# Mutating a nanobody against a Methanobrevibacter universal stress protein

The target is a universal stress protein from Methanobrevibacter: MYKKILVPTDGSEFAKKAQLQAIYLAKATGAEIIALSVSENHFISGISLNDEVEQLNELLKDRCEEDLKQFEDMNDEEVKISPVIREGSPAKSILDVASEEDVDLIVIGSSGKSGFDRFILGSVSEKVVHTAKCPVLIVH

The starting binder is a nanobody, numbered sequentially along its chain: EVQLVESGGGLVQAGGSLGLSCSASGLTSPPFYMGWYRQAPGKQREFVARISIFESTRYADTVKGRFTISRDNAKNTVYLQMNSLKPEDTAVYYCSSETASLRTYWGQGTLVTVSS

The predicted pose of the binder on its target:
Amino acid sequence: MYKKILVPTDGSEFAKKAQLQAIYLAKATGAEIIALSVSENHFISGISLNDEVEQLNELLKDRCEEDLKQFEDMNDEEVKISPVIREGSPAKSILDVASEEDVDLIVIGSSGKSGFDRFILGSVSEKVVHTAKCPVLIVH
Amino acid sequence: EVQLVESGGGLVQAGGSLGLSCSASGLTSPPFYMGWYRQAPGKQREFVARISIFESTRYADTVKGRFTISRDNAKNTVYLQMNSLKPEDTAVYYCSSETASLRTYWGQGTLVTVSS
Repeated sequence: MYKKILVPTDGSEFAKKAQLQAIYLAKATGAEIIALSVSENHFISGISLNDEVEQLNELLKDRCEEDLKQFEDMNDEEVKISPVIREGSPAKSILDVASEEDVDLIVIGSSGKSGFDRFILGSVSEKVVHTAKCPVLIVH
Repeated sequence: EVQLVESGGGLVQAGGSLGLSCSASGLTSPPFYMGWYRQAPGKQREFVARISIFESTRYADTVKGRFTISRDNAKNTVYLQMNSLKPEDTAVYYCSSETASLRTYWGQGTLVTVSS
């Protein structure tokens, strides 16, 4: 019985397919969804704030928020979706949130924004499958 | 039932400042967006400012640098600090709240009058 489903999103078509499947599962099981968007912020360790870097990071955060809003808009009123933004590496962020929230299932698309043929997992999906301590549903 | 209640409107001299607040009740979770729109007599309602649940802000060009939006998610309350007010800012200001289900809720509005 699933109670918490983690659904990472990057706004890609593969992520949208995963979102639809996760909403269906959450409706069927009564689970809630944690919707995760990861901002791959650009920074150099030890460097002071820079106006151009700050503007880029704000744009990246805006894109994450837009992706999360789109995900929530797909939902009707029957599923609880909790939006979360993390900064850093997508795979690490997914695994960290899965552990912190004690999720029962991770639902992810087979590829991200880069996209590949249907027989090749993206690097994030592959790393998550190898390392996750809960079931992972990959959506093609 | 969801209710949005604005406060802080009134009469102020040009160049002055005024703070608006809006409390949302009847919500089970913080809204993704809270914001402010305004409508001057005889004009269409126009966007003023919006703030996300993550506190990212957006402003209409006509108010950038003069207005500041903020929110308190624990209280489901949004604030609009309006500085350097102009007679053109005279309008009824409406609070808005947008939830995950594409539901937008509106307040009744609070009148702001800026005199020269």

All structures and outcomes here are computed predictions, plausible but untested by experiment.

## Round 1: positions 58 and 99

The binder's arginine 58 (CDR2) goes to glutamate and threonine 99 (CDR3) to tyrosine. The parent, for now the starting design, has no reliable placement on the target, so its contacts are unknown. There is reason to expect that this pair weakens binding. The variant cannot be placed reliably either, leaving the loss unexplained, and the parent stays.

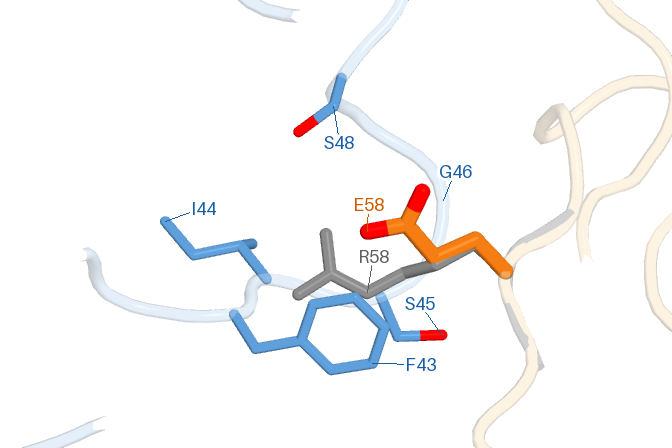
Arginine 58 to glutamate near target Phe43, Ile44, Ser45, Gly46 and Ser48, with the old binder overlaid on the new pose (old side chain gray, new orange, target blue). Only one of the repeated predictions is pictured each time, with dashes for its possible hydrogen bonds; the text counts only contacts that most of the models share.

## Round 2: positions 56 and 102

Serine 56 (CDR2) goes to lysine and leucine 102 (CDR3) to aspartate; neither has known partners. The pair appears to impair predicted binding and is dropped. No dependable pose shows which new charge is unwelcome.

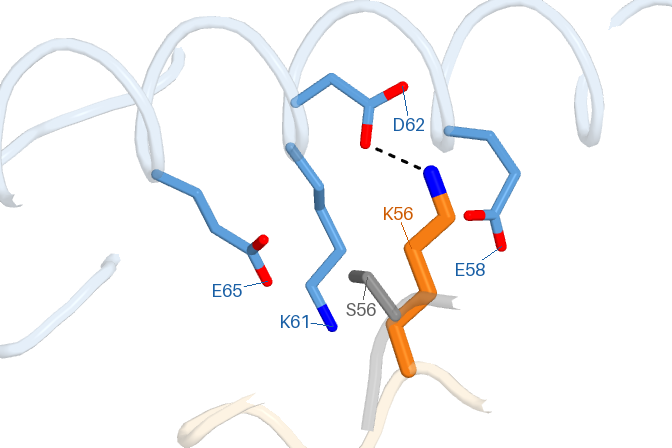
Serine 56 to lysine, with target Glu58, Lys61, Asp62 and Glu65.

## Round 3: positions 32 and 54

Two aromatic residues with unknown contacts change: phenylalanine 32 (CDR1) to tryptophan and phenylalanine 54 (CDR2) to serine. Modelled binding probably suffers, so the parent stays. One ring grows and the other disappears, but the uncertain pose cannot tell us which matters.

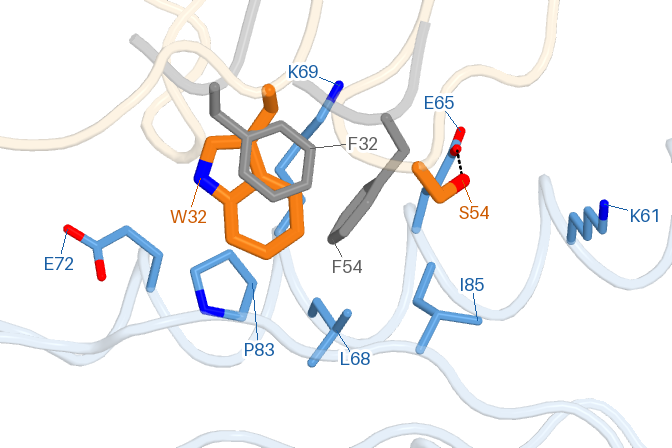
Phenylalanine 32 to tryptophan and phenylalanine 54 to serine, with target Lys61, Glu65, Leu68, Lys69, Glu72, Pro83 and Ile85.

## Round 4: positions 101 and 102

In CDR3, still without assignable contacts, serine 101 goes to threonine and leucine 102 to phenylalanine. For the complex, this is predicted to be an affinity-reducing change, and it is discarded. Both side chains gain bulk, but no trustworthy pose emerges to explain the loss.

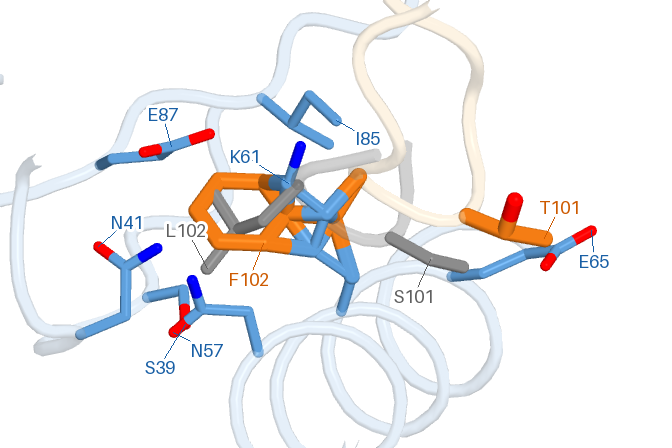
Serine 101 to threonine and leucine 102 to phenylalanine, old binder overlaid on the new pose, near target Ser39, Asn41, Asn57, Lys61, Glu65, Ile85 and Glu87.

## Round 5: positions 58 and 103

Arginine 58 goes to serine and arginine 103 (CDR3) to glutamine, again from unknown contacts. The computed outcome for target engagement is a loss, and the parent remains. The pose stays unresolved, though shedding positive charge could plausibly hurt against a target so rich in acidic residues.

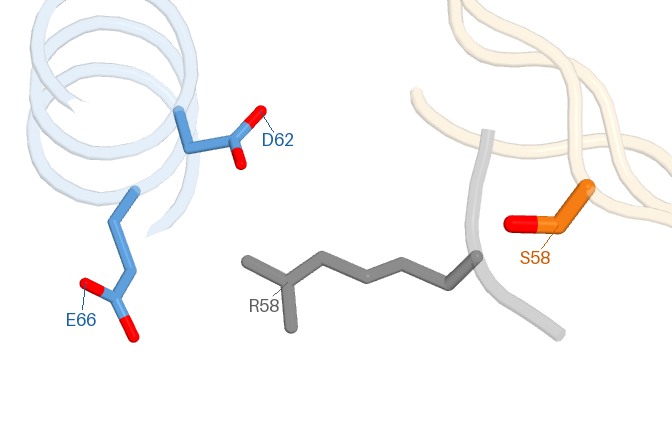
Arginine 58 to serine, with target Asp62 and Glu66.

## Round 6: positions 32 and 99

Phenylalanine 32 goes to methionine and threonine 99 to isoleucine, neither with established partners. We have reason to expect weaker binding, so neither is kept. A rigid ring becomes a flexible chain and a hydroxyl is lost, but no firm pose links either change to the result.

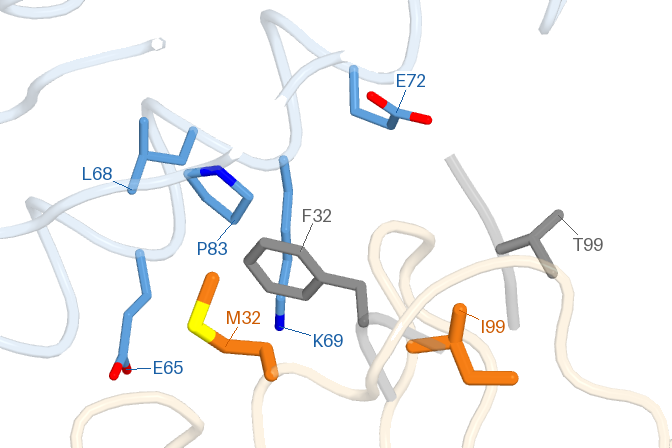
Phenylalanine 32 to methionine and threonine 99 to isoleucine, with target Glu65, Leu68, Lys69, Glu72 and Pro83.

## Round 7: positions 33 and 102

Tyrosine 33 (CDR1) goes to lysine and leucine 102 to valine; what they touch is unknown. These mutations appear to impair modelled binding and are set aside. The pose remains uncertain, but evidently adding a lysine does not guarantee a gain.

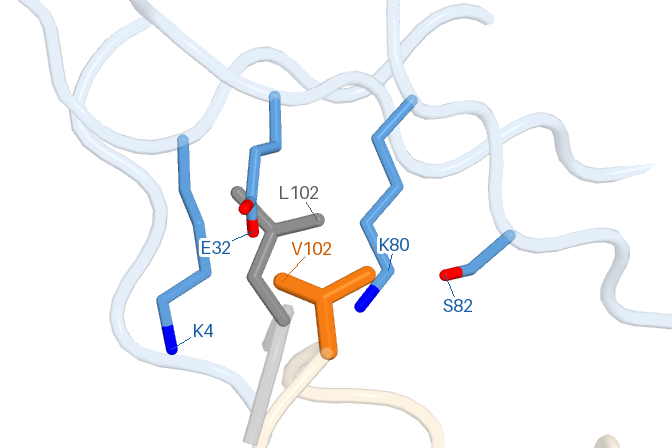
Leucine 102 to valine, old binder overlaid on the new pose, near target Lys4, Glu32, Lys80 and Ser82.

## Round 8: positions 54 and 56

In CDR2, whose contacts are still undefined, phenylalanine 54 goes to aspartate and serine 56 to threonine. The pair probably lowers predicted affinity, and the parent stands. Trading a hydrophobic ring for a charge is the more drastic step, but no reliable pose confirms it as the cause.

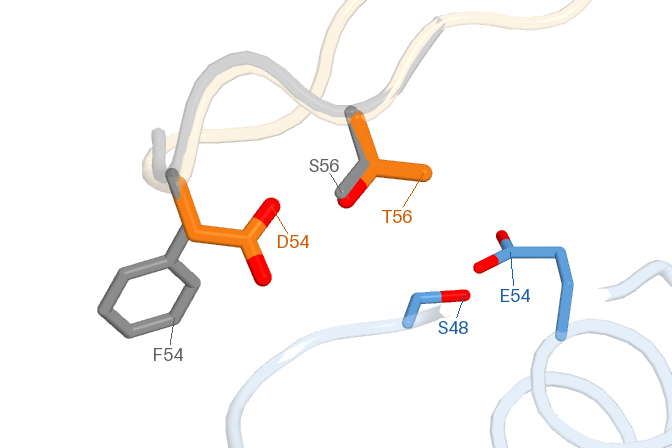
Phenylalanine 54 to aspartate and serine 56 to threonine, old binder overlaid on the new pose, near target Ser48 and Glu54.

## Round 9: positions 52 and 54

Serine 52 (CDR2) goes to valine and phenylalanine 54 to alanine, both from unknown surroundings. The variant is modelled as affinity-reducing and is dropped, again without a dependable pose. Replacing Phe54 keeps coinciding with losses, which hints that its ring matters.

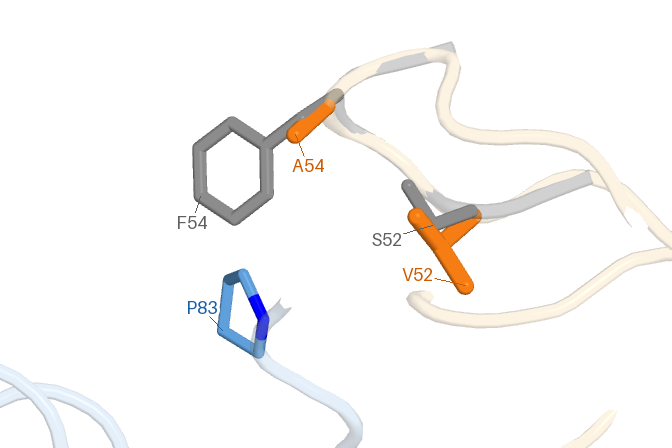
Serine 52 to valine and phenylalanine 54 to alanine, old binder overlaid on the new pose, near target Pro83.

## Round 10: positions 56 and 102

Serine 56 goes to tyrosine and leucine 102 to lysine, neither with known contacts. The predicted outcome for engagement is an improvement, and this variant becomes the parent.

The binder now settles into a credible pose. Its Tyr56 lies against target Lys61 and Glu65, on a helix, and Ile85, on a strand. Its Lys102 rests on target Asp73 and hydrogen-bonds to it through the binder's backbone. Any ordinary residue has that backbone, but lysine's charge may suit this acidic spot better than the aspartate, phenylalanine or valine tried earlier. This round cannot divide the credit between the mutations.

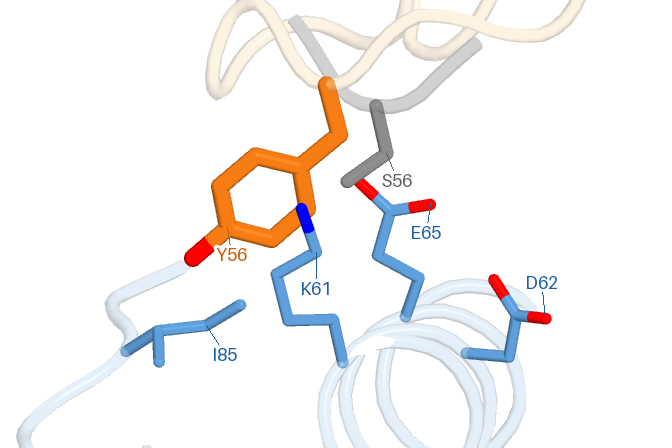
Serine 56 to tyrosine, with target Lys61, Asp62, Glu65 and Ile85.

## Round 11: positions 55 and 101

Glutamate 55 (CDR2) goes to glycine and serine 101 to asparagine. Glu55 has no lasting target contact, while Ser101 hydrogen-bonds through its backbone to target Asp73 and also bonds to the backbone of target Asn75. There is reason to expect stronger binding, and both mutations enter the parent.

Gly55 likewise has no steady partner. Asn101 makes a backbone-to-backbone hydrogen bond with target Asn75 and leans on Asp76, while the binder's Glu98 loses contact with target Lys69. The gain may come from a better fit to this target loop, from removing a negative charge near an acidic surface, or from glycine's flexibility.

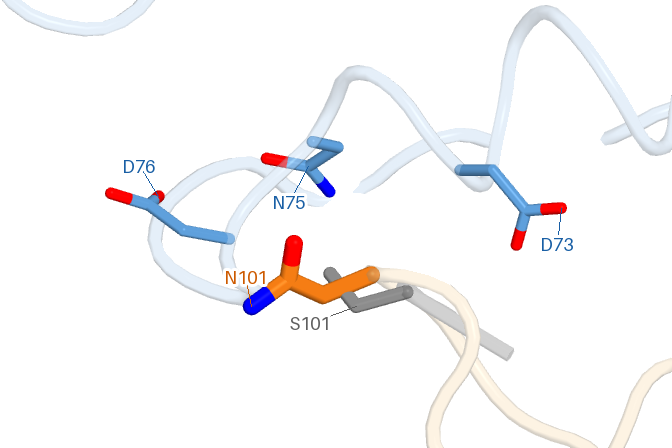
Serine 101 to asparagine, with target Asp73, Asn75 and Asp76.

## Round 12: positions 54 and 56

Phenylalanine 54 goes to isoleucine and tyrosine 56 to proline. Phe54 bridges the target's helix (Glu65, Leu68) and strand (Pro83, Val84, Ile85), and Tyr56 covers Lys61, Glu65 and Ile85. The pair appears to impair predicted binding severely and is discarded.

Ile54 keeps Glu65, Leu68 and Ile85 but loses Pro83 and Val84, and Pro56 only grazes Glu65. The binder's Thr28 and Ser29 gain hydrogen bonds to the backbones of target Glu77 and Val79, respectively, and Thr28 meets Lys80, without making up the loss. Isoleucine likely fills the hydrophobic patch less well, and proline may distort CDR2.

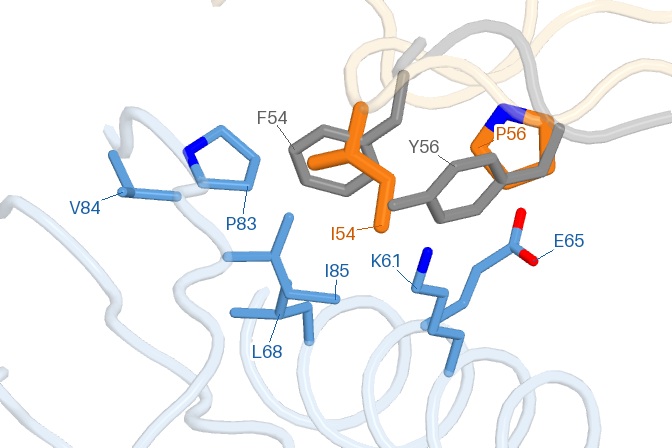
Phenylalanine 54 to isoleucine and tyrosine 56 to proline, with target Lys61, Glu65, Leu68, Pro83, Val84 and Ile85.

## Round 13: positions 33 and 52

Tyrosine 33, which rests against target Lys69, goes to phenylalanine, and serine 52, which hydrogen-bonds to target Glu65, goes to aspartate. Modelled binding is probably far weaker, so the parent stays. The pose becomes unreliable. Aspartate would replace a hydrogen-bond donor with a charge that repels Glu65, a likely cause, although Tyr33's lost hydroxyl may contribute.

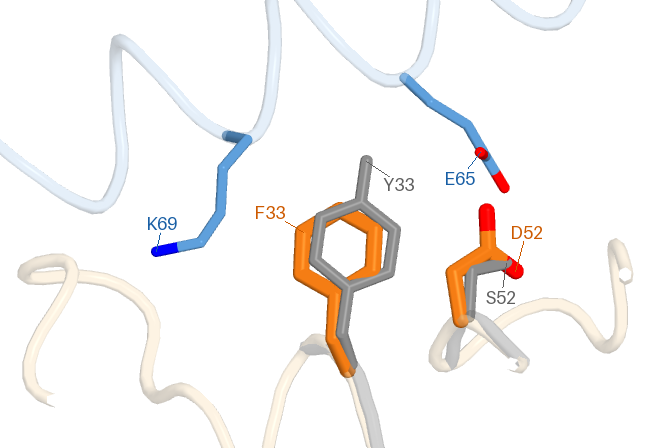
Tyrosine 33 to phenylalanine and serine 52 to aspartate, overlaid on the parent's pose, with target Glu65 and Lys69.

## Round 14: positions 54 and 56

Phenylalanine 54 goes to tyrosine and tyrosine 56 to phenylalanine, moving a hydroxyl from the ring beside target Lys61 and Glu65 to the ring on the Leu68 and Pro83 patch. This is predicted to be a strongly affinity-reducing change and is not kept. No credible pose survives. The hydroxyl may be costly to bury at 54, or missed among the charges around 56.

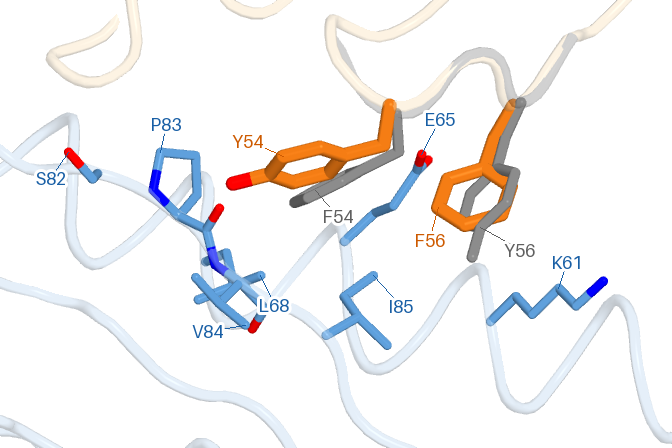
Phenylalanine 54 to tyrosine and tyrosine 56 to phenylalanine, overlaid on the parent's pose, with target Lys61, Glu65, Leu68, Ser82, Pro83, Val84 and Ile85.

## Round 15: positions 54 and 56

From the same parent contacts, phenylalanine 54 goes to tryptophan and tyrosine 56 again to phenylalanine. The computed outcome is a large loss, and the parent stands. The binder again cannot be placed with confidence. Tryptophan may be too large for the patch, but Phe56, shared with round 14, could account for both results.

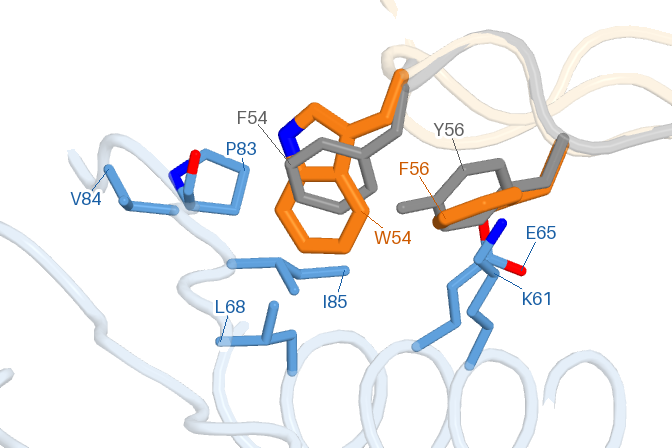
Phenylalanine 54 to tryptophan and tyrosine 56 to phenylalanine, overlaid on the parent's pose, with target Lys61, Glu65, Leu68, Pro83, Val84 and Ile85.

## Round 16: positions 32 and 54

Phenylalanine 32 goes to asparagine and phenylalanine 54 to histidine. Phe32 touches target Glu65, Leu68, Lys69, Glu72 and Pro83, sharing Glu65, Leu68 and Pro83 with Phe54. There is reason to expect much weaker binding, and the pair is dropped. The pose dissolves, plausibly because the two rings form the interface's hydrophobic core and polar replacements cover it poorly.

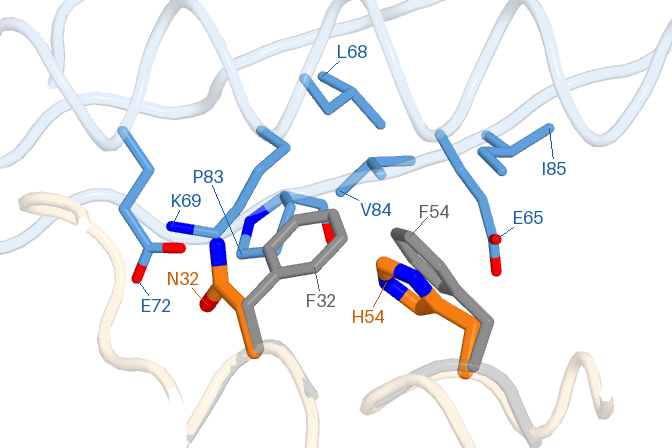
Phenylalanine 32 to asparagine and phenylalanine 54 to histidine, overlaid on the parent's pose, with target Glu65, Leu68, Lys69, Glu72, Pro83, Val84 and Ile85.

## Round 17: positions 56 and 101

Tyrosine 56, against target Lys61, Glu65 and Ile85, goes to glutamate, and asparagine 101, against target Asn75 and Asp76, goes to leucine. These mutations appear to impair modelled binding greatly, so the parent remains. No reliable contacts are left. Glu56 could be repelled by target Glu65, and leucine may be ill suited to the target's polar loop.

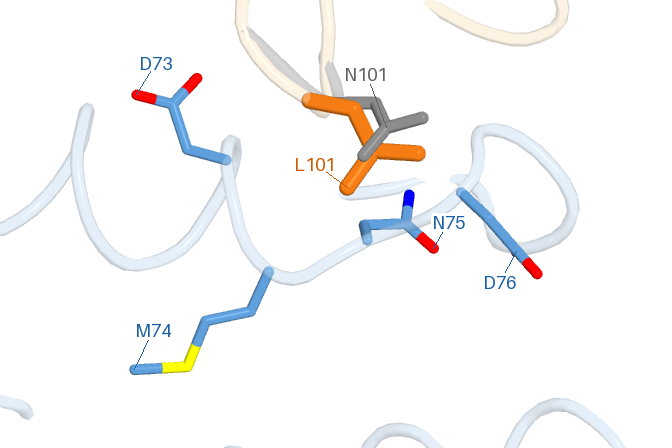
Asparagine 101 to leucine, with target Asp73, Met74, Asn75 and Asp76.

## Round 18: positions 56 and 105

Tyrosine 56 goes back to serine, and tyrosine 105 (CDR3) goes to tryptophan. Tyr56 lies on target Lys61, Glu65 and Ile85, while Tyr105 only brushes Glu77. The pair probably improves predicted binding, and both mutations are kept.

Ser56 gives up the ring's broad contact for a hydrogen bond to target Glu65. Trp105 has no persistent target contact, so the contacts cannot explain any part it plays. The new bond may be the benefit, though neither mutation is tested alone. Since Tyr56 proves dispensable here, Lys102 looks the likelier source of the gain in round 10.

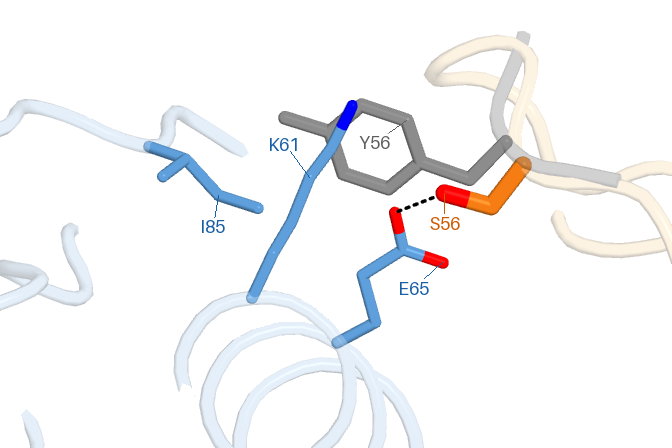
Tyrosine 56 to serine, with target Lys61, Glu65 and Ile85.

## The best design

The round 18 variant is the best overall, carrying glutamate 55 to glycine, serine 101 to asparagine, leucine 102 to lysine and tyrosine 105 to tryptophan. It is predicted to bind far better than the starting design, although its modelled interface is only moderately certain.

Its sequence is: EVQLVESGGGLVQAGGSLGLSCSASGLTSPPFYMGWYRQAPGKQREFVARISIFGSTRYADTVKGRFTISRDNAKNTVYLQMNSLKPEDTAVYYCSSETANKRTWWGQGTLVTVSS

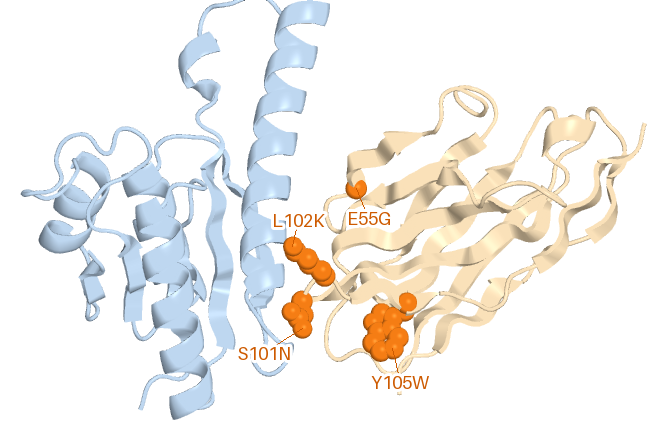
The final complex, with the target pale blue, the binder pale orange and side chains that differ from the start as orange spheres.

## What this target wants from a binder

The predictions favor a hydrophobic center where the target's helix meets its strand. The binder's Phe32 and Phe54 cover target Leu68 and Pro83, with Phe54 reaching Val84 and Ile85. Beside them, binder Ile53 touches target Pro83 and binder Tyr33 meets target Lys69. Every variant that replaces either phenylalanine fares worse, whether the newcomer is smaller, larger or more polar, though each also carries a second mutation.

At the acidic rim, the predictions favor hydrogen-bond donors and well-placed positive charge. The binder's small Ser52 and Ser56 both bond to target Glu65. In CDR3, the backbones of Thr99, Asn101 and Lys102 bond to target Lys69, Asn75 and Asp73, respectively. Binder Ala100 fits against target Glu72 and Glu77, and binder Arg103 forms a salt bridge with Glu77. A polar residue at 101 and positive ones at 102 and 103 seem to suit this edge.

With the caution that paired mutations demand, the predictions argue against acidic side chains at binder positions 52, 54, 56 and 102, proline or phenylalanine at 56, leucine at 101, and giving up either central phenylalanine.